Client: The target is a YdhG-like domain-containing protein from Alphaproteobacteria: MTKINNHDAYIAAAPEQFRAMLGRLRAQLSRALPDAKEVMKYNMPGFQIEDTIIAGYAAFSRQCGLYVDPGAIASHADEIASLKLKATKTGVTFSVSNPITDELVEKLAISSRSKKGF

The starting minibinder is: MDEAIEKSAEFLVEVAKKETAGDVLMNISIVIHQFPDDEDVLREILRRLKEKNPKLGAIFEKNLEEFLAQ

A model of the two together, with the target as the first chain:
Amino acid sequence: MTKINNHDAYIAAAPEQFRAMLGRLRAQLSRALPDAKEVMKYNMPGFQIEDTIIAGYAAFSRQCGLYVDPGAIASHADEIASLKLKATKTGVTFSVSNPITDELVEKLAISSRSKKGF
Amino acid sequence: MDEAIEKSAEFLVEVAKKETAGDVLMNISIVIHQFPDDEDVLREILRRLKEKNPKLGAIFEKNLEEFLAQ
């Protein structure tokens, strides 16, 4: 398996159906977190401030995930449910047929930054 | 399938040794999200985690049950 060492390579290796959506997600996360840098950790693309990952994303075979601080998920549980998205304590999944909005991505990223002390 | 299960369990054990509680929770979510329709697979991962690291197994179980209840 080819090593994936940056966000561009990660998105290029993702299922074709998700590439545009992941590119949009990456752009929205970058805009929401202007002081973060792009990193790769455990083969997952992330946005890091100092030594802390604020947000990360992943592509799976049939869905994508956005991962943030558990407090951000908890604080936005009603909105996540209203969009019919599934969540765990640290993440929310979405797909082309059931997308996450740019607005919710921004809210989750900003909340995650605050919960992690930045 | 057995290889994927074992690799998932080993991955989480390794994360738990080196990383913060927040990173552990994130990676548990990632493992669950790889097998969202495969409860039997997730429960076998859980069983192996309990053998390898009972505290990690308990954390995984709580998160799995919450996921399945949705």
């Amino acid at each position: 398996m080819t090593k994936i060492n940056n966000h561009d390579a990660y998105i290029a290796a993702a299922p074709e159906q998700f590439r545009a959506m992941l590119g949009r997600l990456r752009a929205q996360l970058s805009r929401a977190l202007p002081d973060a840098k792009e990193v790769m950790k455990y083969n997952m693309p992330g946005f890091q401030i100092e030594d802390t990952i604020i947000a990360g994303y992943a592509a799976f075979s049939r869905q994508c995930g956005l991962y943030v601080d558990p407090g951000a998920i908890a604080s936005h549980a009603d909105e996540i449910a209203s969009l019919k998205l599934k969540a765990t304590k640290t993440g929310v999944t979405f797909s082309v047929s059931n997308p996450i909005t740019d607005e919710l991505v921004e809210k989750l990223a900003i909340s995650s930054r605050s919960k992690k002390g930045f | 399938m057995d290889e994927a299960i074992e690799k998932s369990a080993e991955f989480l054990v390794e994360v738990a040794k080196k990383e913060t509680a927040g990173d552990v929770l994130m990676n548990i979510s990632i493992v669950i999200h790889q097998f969202p329709d495969d409860e039997d697979v997730l429960r076998e991962i859980l069983r192996r985690l309990k053998e390898k690291n009972p505290k990690l197994g308990a954390i995984f179980e709580k998160n799995l049950e919450e996921f399945l209840a949705q």

Consultant: Every structure and binding outcome here is predicted by computation rather than measured.

Client: What does arginine in place of Lys18, in the binder's first helix, do?

Consultant: The variant is expected to bind about as well as the start, which remains the current lead. Either positive side chain only grazes the target's Tyr42.

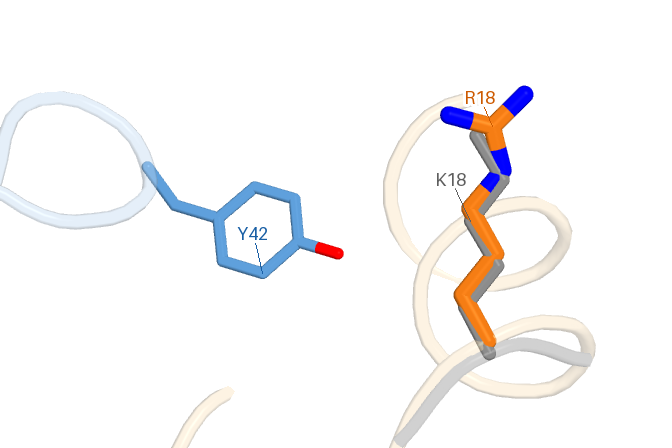
Arginine (orange) in place of Lys18 (gray), with the target's Tyr42 (blue). Each close-up shows one of several predicted models, with close polar atoms joined by dashes; some don't hold up in repeat predictions, and the text doesn't count them.

Client: And arginine in place of Lys62, in the fourth helix?

Consultant: Predicted binding is unchanged. Lysine sits near a like charge, the target's Lys89, while arginine makes no lasting contact. Any repulsion there seems to cost little.

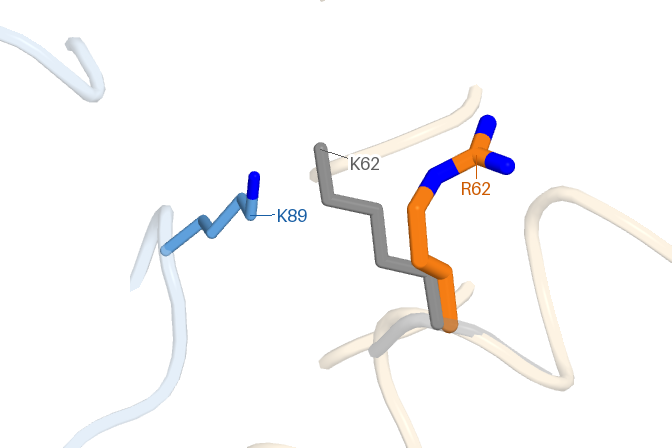
Arginine in place of Lys62, with the target's Lys89.

Client: How about leucine in place of Val15, in the first helix?

Consultant: It should be an equally good binder. Both hydrophobic side chains rest against the target's Tyr42. The binder's Leu25 also picks up the target's Lys89, without evident benefit.

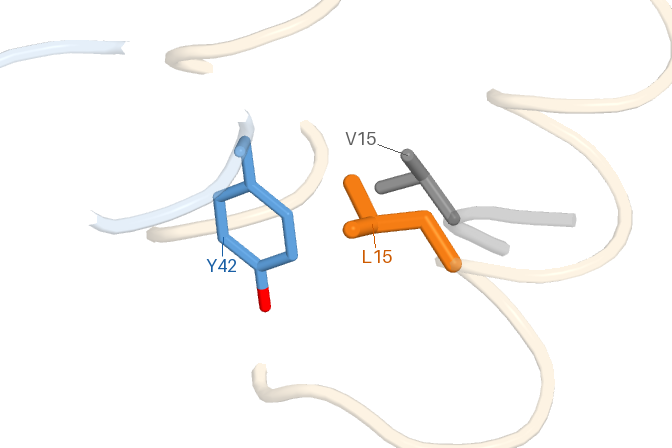
Leucine in place of Val15, with the target's Tyr42.

Client: What about tyrosine in place of Lys62?

Consultant: Neither a stronger nor a weaker binder is expected. Tyrosine lies against the target's Lys89 and removes the pairing of positive charges, but that plausible chemistry brings no advantage.

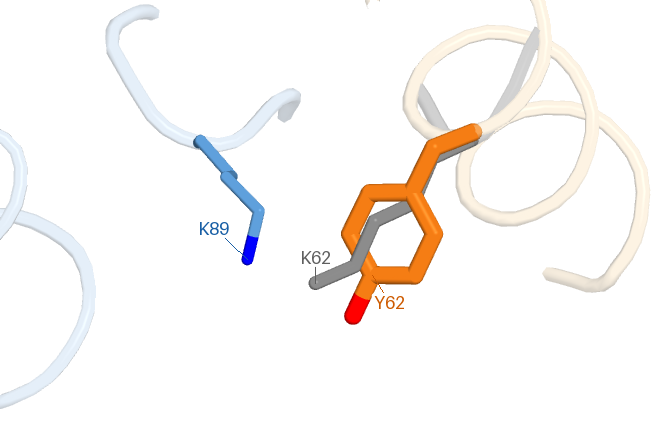
Tyrosine in place of Lys62, with the target's Lys89.

Client: What follows from glutamate in place of Asp37, in a binder loop?

Consultant: Expected binding stays level. Both acids form a salt bridge with the target's Arg62, so either length appears to reach.

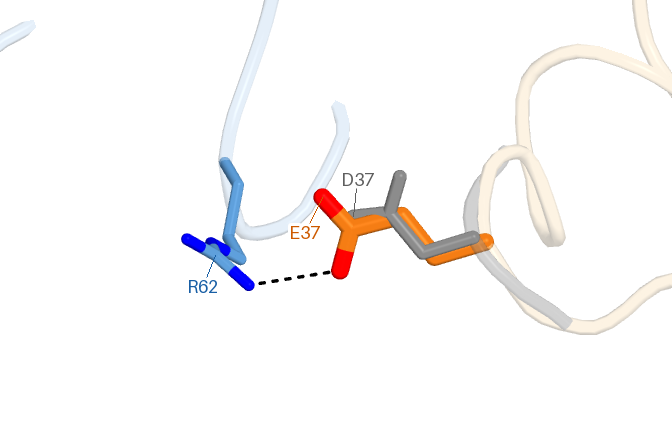
Glutamate in place of Asp37, with the target's Arg62.

Client: And aspartate in place of Pro36, next door?

Consultant: This is predicted to be a comparable binder. Proline only brushes the target's Gln63, whereas aspartate hydrogen-bonds to it. The new bond may merely replace one with water.

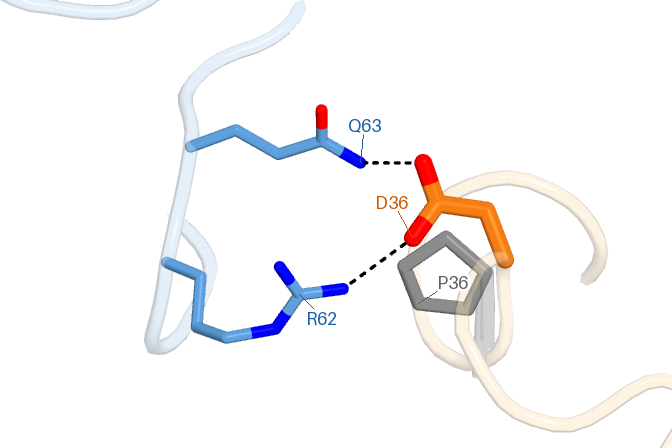
Aspartate in place of Pro36, with the target's Arg62 and Gln63.

Client: How does valine in place of Ile30, in the second helix, fare?

Consultant: It is expected to be a stronger binder and becomes the current lead. Isoleucine sits against the target's Met44, Phe60 and Tyr67; valine, one carbon smaller, keeps the two aromatic partners. It may fit this hydrophobic patch more comfortably, though the contacts alone don't explain the gain.

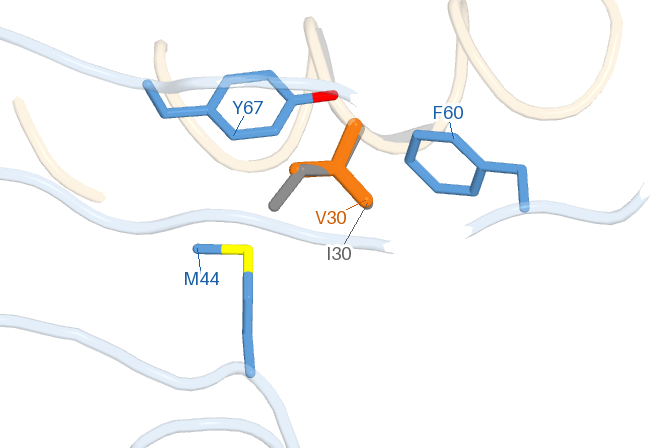
Valine in place of Ile30, with the target's Met44, Phe60 and Tyr67.

Client: What about tyrosine in place of His33, on the same helix?

Consultant: A weaker binder is expected, so histidine stays. It nestles among the target's Phe60, Tyr67, Thr88, Gly91 and Thr93, with a hydrogen bond to Tyr67 and a backbone hydrogen bond to Gln63. The tyrosine variant cannot be placed reliably on the target. Its larger ring may crowd the site, but that is only an inference.

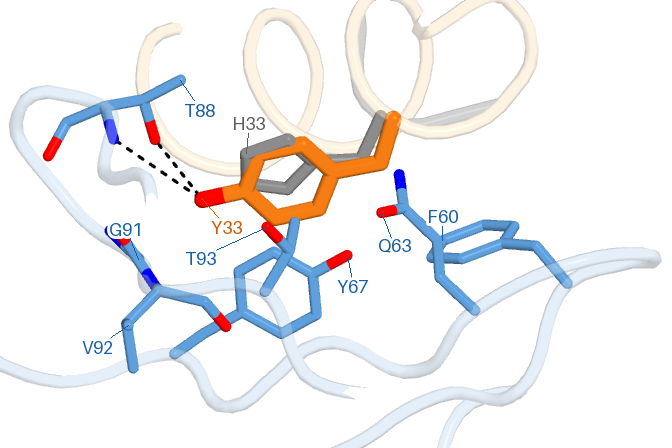
Tyrosine in place of His33, with target residues including Phe60, Gln63, Tyr67 and Thr88.

Client: And leucine in place of Met26, also in the second helix?

Consultant: Binding should match the current lead's. Leucine keeps methionine's contacts with the target's Met44 and Tyr67, suggesting that either hydrophobic shape serves. The binder's Phe67 also meets the target's Lys86.

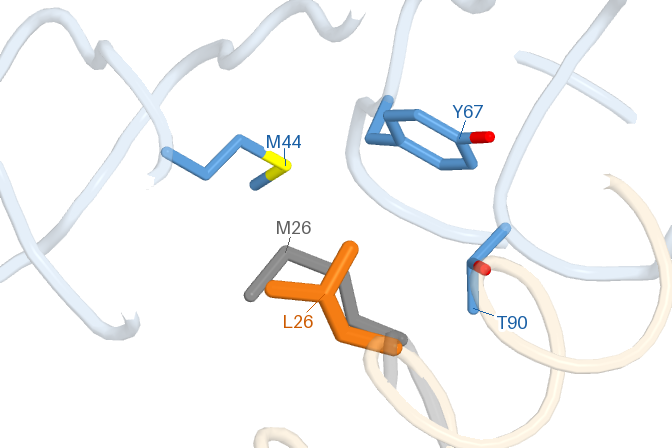
Leucine in place of Met26, with the target's Met44, Tyr67 and Thr90.

Client: What does leucine in place of Val30 do?

Consultant: It makes no appreciable difference to predicted binding, and valine stays. Leucine trades the target's Phe60 for Met44 while keeping Tyr67, and the binder's Phe67 again meets the target's Lys86. Since leucine is as large as isoleucine, size alone cannot explain valine's earlier advantage.

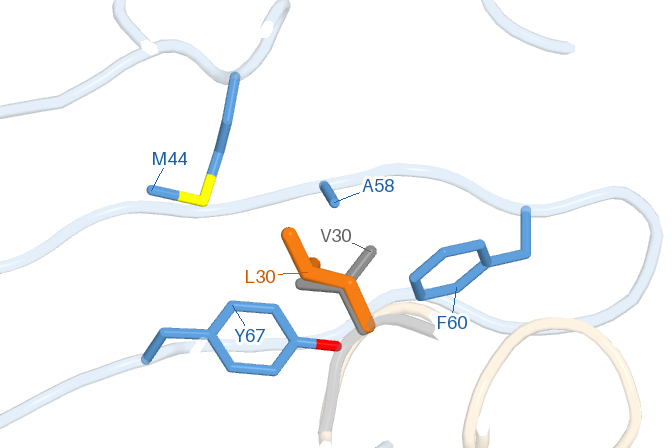
Leucine in place of Val30, with the target's Met44, Ala58, Phe60 and Tyr67.

Client: How about isoleucine in place of Val15?

Consultant: The expectation is a similar binder. Position 15 still leans on the target's Tyr42, which gains a hydrogen bond from the binder's Asp23 and contact with its Met26. The binder's Asp37 settles against the target's Arg62. However, the binder's Glu19 and Asp23 lose their salt bridges to the target's Lys41, so gains and losses may cancel.

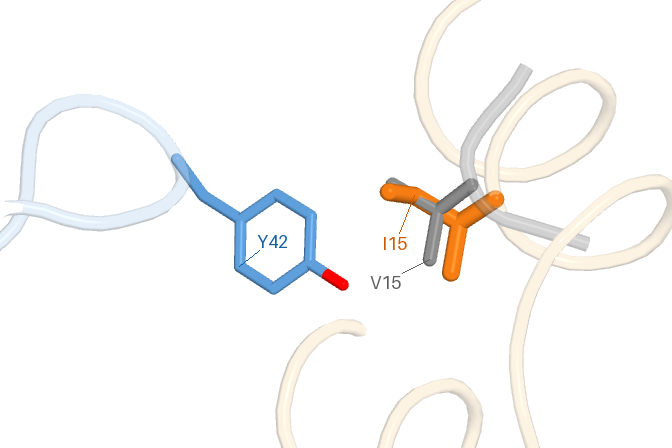
Isoleucine in place of Val15, with the target's Tyr42.

Client: And tryptophan in place of His33?

Consultant: That variant is expected to be a weaker binder and is set aside. Tryptophan keeps histidine's packing partners and adds the target's Gly65 and Val92, while the binder's Phe67 meets the target's Lys86. But the hydrogen bond to the target's Tyr67 disappears. Broader contact apparently cannot offset that loss or the added bulk.

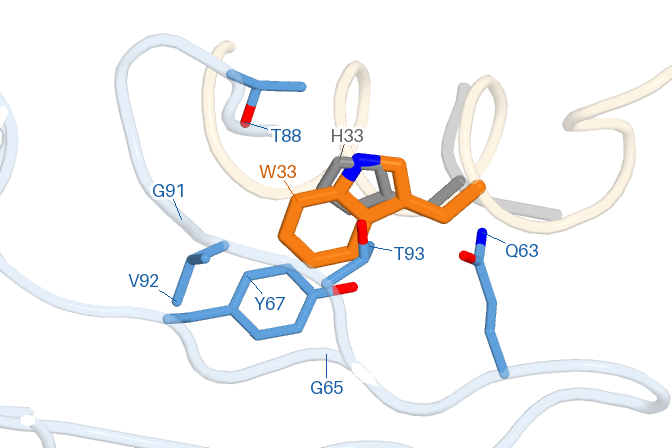
Tryptophan in place of His33, with target residues including Gly65, Tyr67 and Val92.

Client: What about aspartate in place of Glu19, in the loop after the first helix?

Consultant: Predicted strength holds steady. The shorter acid still touches and hydrogen-bonds to the target's Tyr42 but loses the salt bridge to its Lys41, so that bridge seems dispensable.

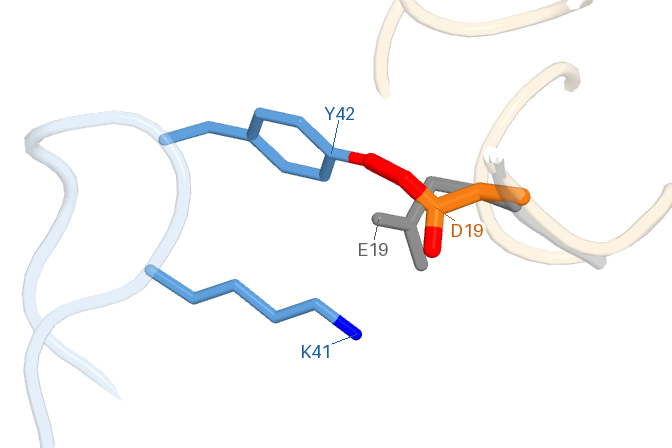
Aspartate in place of Glu19, with the target's Lys41 and Tyr42.

Client: How does glutamate in place of Asp37 fare now that the binder has Val30?

Consultant: Again, an equivalent binder is expected. Here aspartate hardly reaches the target's Arg62, while glutamate forms a salt bridge with it. Neither that nor the binder's Phe67 meeting the target's Lys86 yields a net gain.

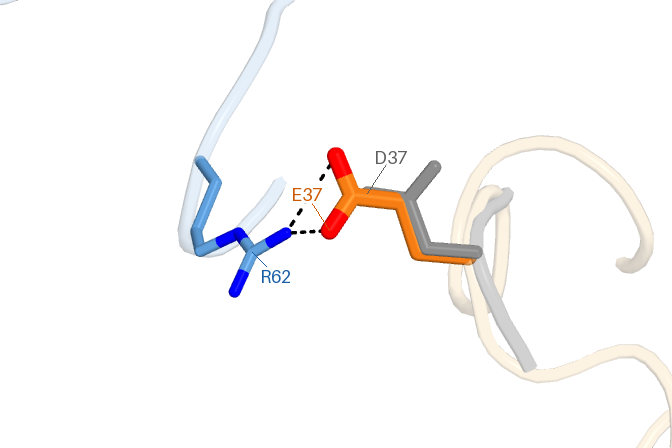
Glutamate in place of Asp37, with the target's Arg62.

Client: And serine in place of Asn27, in the second helix?

Consultant: It should bind much like the current lead. Asparagine only skims the target's Tyr42, and the smaller serine has no consistent partner, so there was probably little to lose.

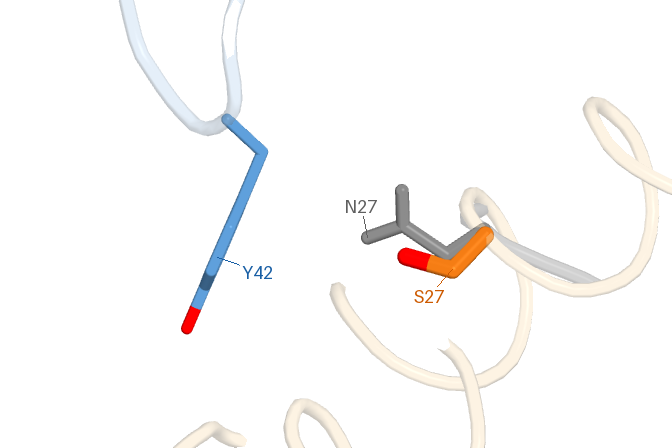
Serine in place of Asn27, with the target's Tyr42.

Client: What does aspartate in place of His33 do?

Consultant: This is expected to be a far stronger binder, and it becomes the current lead, retaining Val30. Aspartate still fits against the target's Phe60, Tyr67 and Thr93, keeping the hydrogen bond to Tyr67 and the backbone one to Gln63. It gives up the target's Thr88 and Gly91, but the binder's Ile32 now rests on that threonine, and its Ser29 gains a hydrogen bond to the backbone of the target's Thr90. A small hydrogen-bond acceptor may let the helix seat better, which would fit the setbacks with both larger rings.

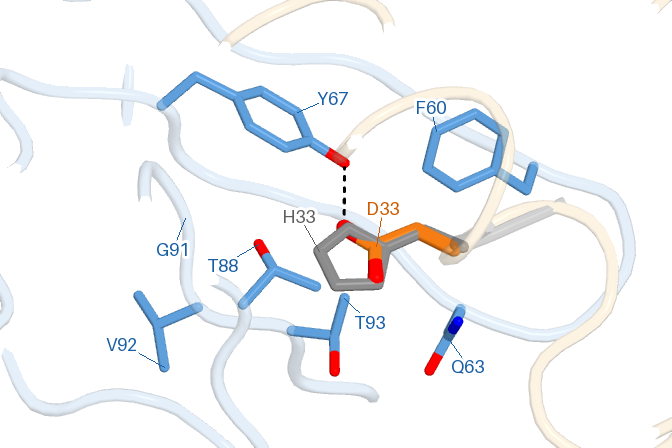
Aspartate in place of His33, with target residues including Phe60, Gln63, Tyr67 and Thr93.

Client: How about glutamate in place of Phe67, in the fourth helix?

Consultant: A far weaker binder is expected, so phenylalanine stays. In the current lead its ring lies against the target's Lys86 and Thr88. Glutamate forms a salt bridge with that lysine instead, and the binder's Pro36 gains a backbone hydrogen bond to the target's Arg62. Yet the contacts just gained by the binder's Ser29 and Ile32 vanish. The ring probably supports the fit against this target loop in a way a charge pair cannot.

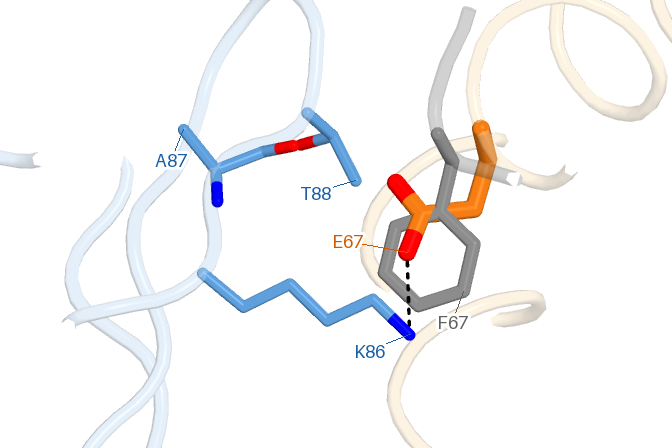
Glutamate in place of Phe67, with the target's Lys86, Ala87 and Thr88.

Client: And glutamine in place of Asp37?

Consultant: No real shift in binding is predicted. Aspartate has only a glancing contact with the target's Arg62, and neutral glutamine has no stable partner, so the charge appears unnecessary.

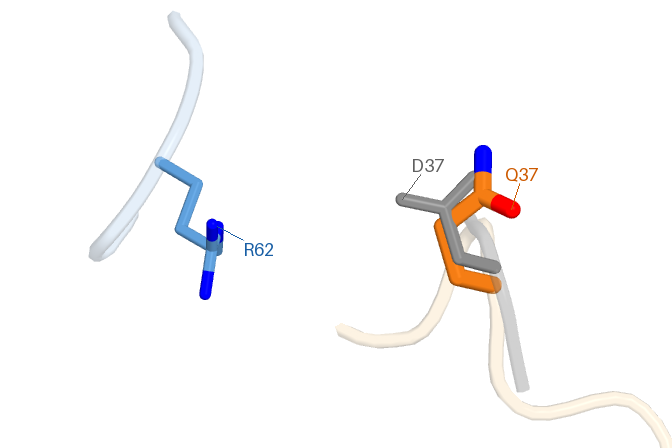
Glutamine in place of Asp37, with the target's Arg62.

Client: What about glutamate in place of Asp23, in the second helix?

Consultant: The variant is expected to be a stronger binder and takes over as the current lead. Both acids form a salt bridge with the target's Lys41, but the binder's Met26 now also reaches the target's Ile53. The longer side chain may preserve the bridge while allowing better hydrophobic packing nearby.

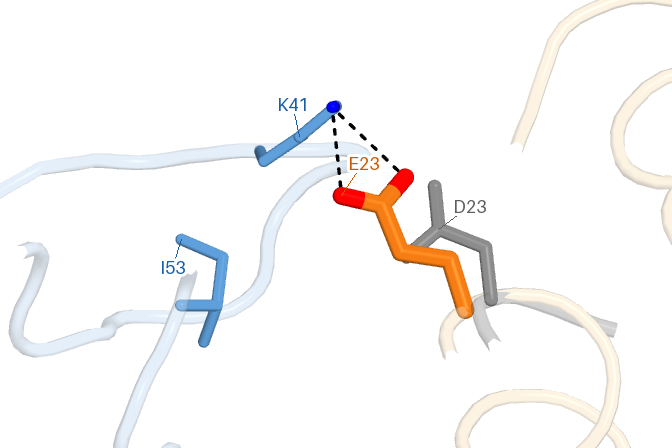
Glutamate in place of Asp23, with the target's Lys41 and Ile53.

Client: Which design comes out best overall?

Consultant: The one combining Glu23, Val30 and Asp33, which is expected to be a far stronger binder than the start and has a confidently predicted interface: MDEAIEKSAEFLVEVAKKETAGEVLMNISVVIDQFPDDEDVLREILRRLKEKNPKLGAIFEKNLEEFLAQ

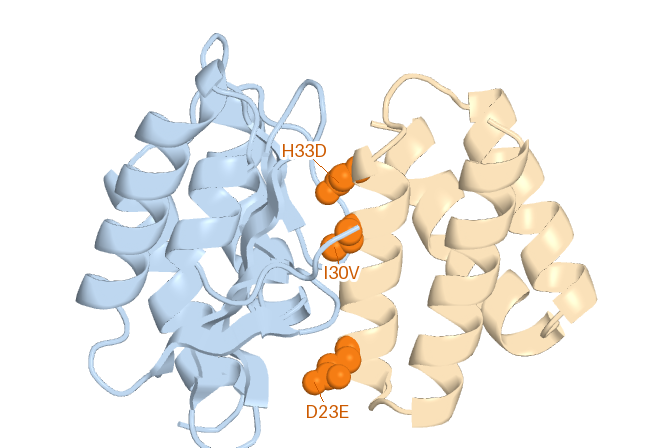
The final complex, with the target pale blue, the binder pale orange and the side chains that differ from the start as orange spheres.

Client: So what does this target want from a binder?

Consultant: The predictions favor an interface centered on the binder's second helix. Hydrophobic side chains at 26 and 30 cover the target's Met44, Ile53, Phe60 and Tyr67, with methionine or leucine at 26 and valine or leucine at 30. Position 33 does best with aspartate, small and able to hydrogen-bond to the target's Tyr67. The binder's Ser29 bonds to the target's Thr88 and Thr90, and glutamate is preferred to aspartate at 23, opposite the target's Lys41.

On the flanks, the binder's Phe11, Val15 and Glu19 gather around the target's Tyr42, while the binder's Ile32 and Phe67 cover the target's Thr88. The substitutions at binder positions 15, 18, 19, 27, 36, 37 and 62 make little predicted difference. Above all, the predictions favor keeping large aromatic rings out of position 33 and not trading the ring at 67 for a salt bridge.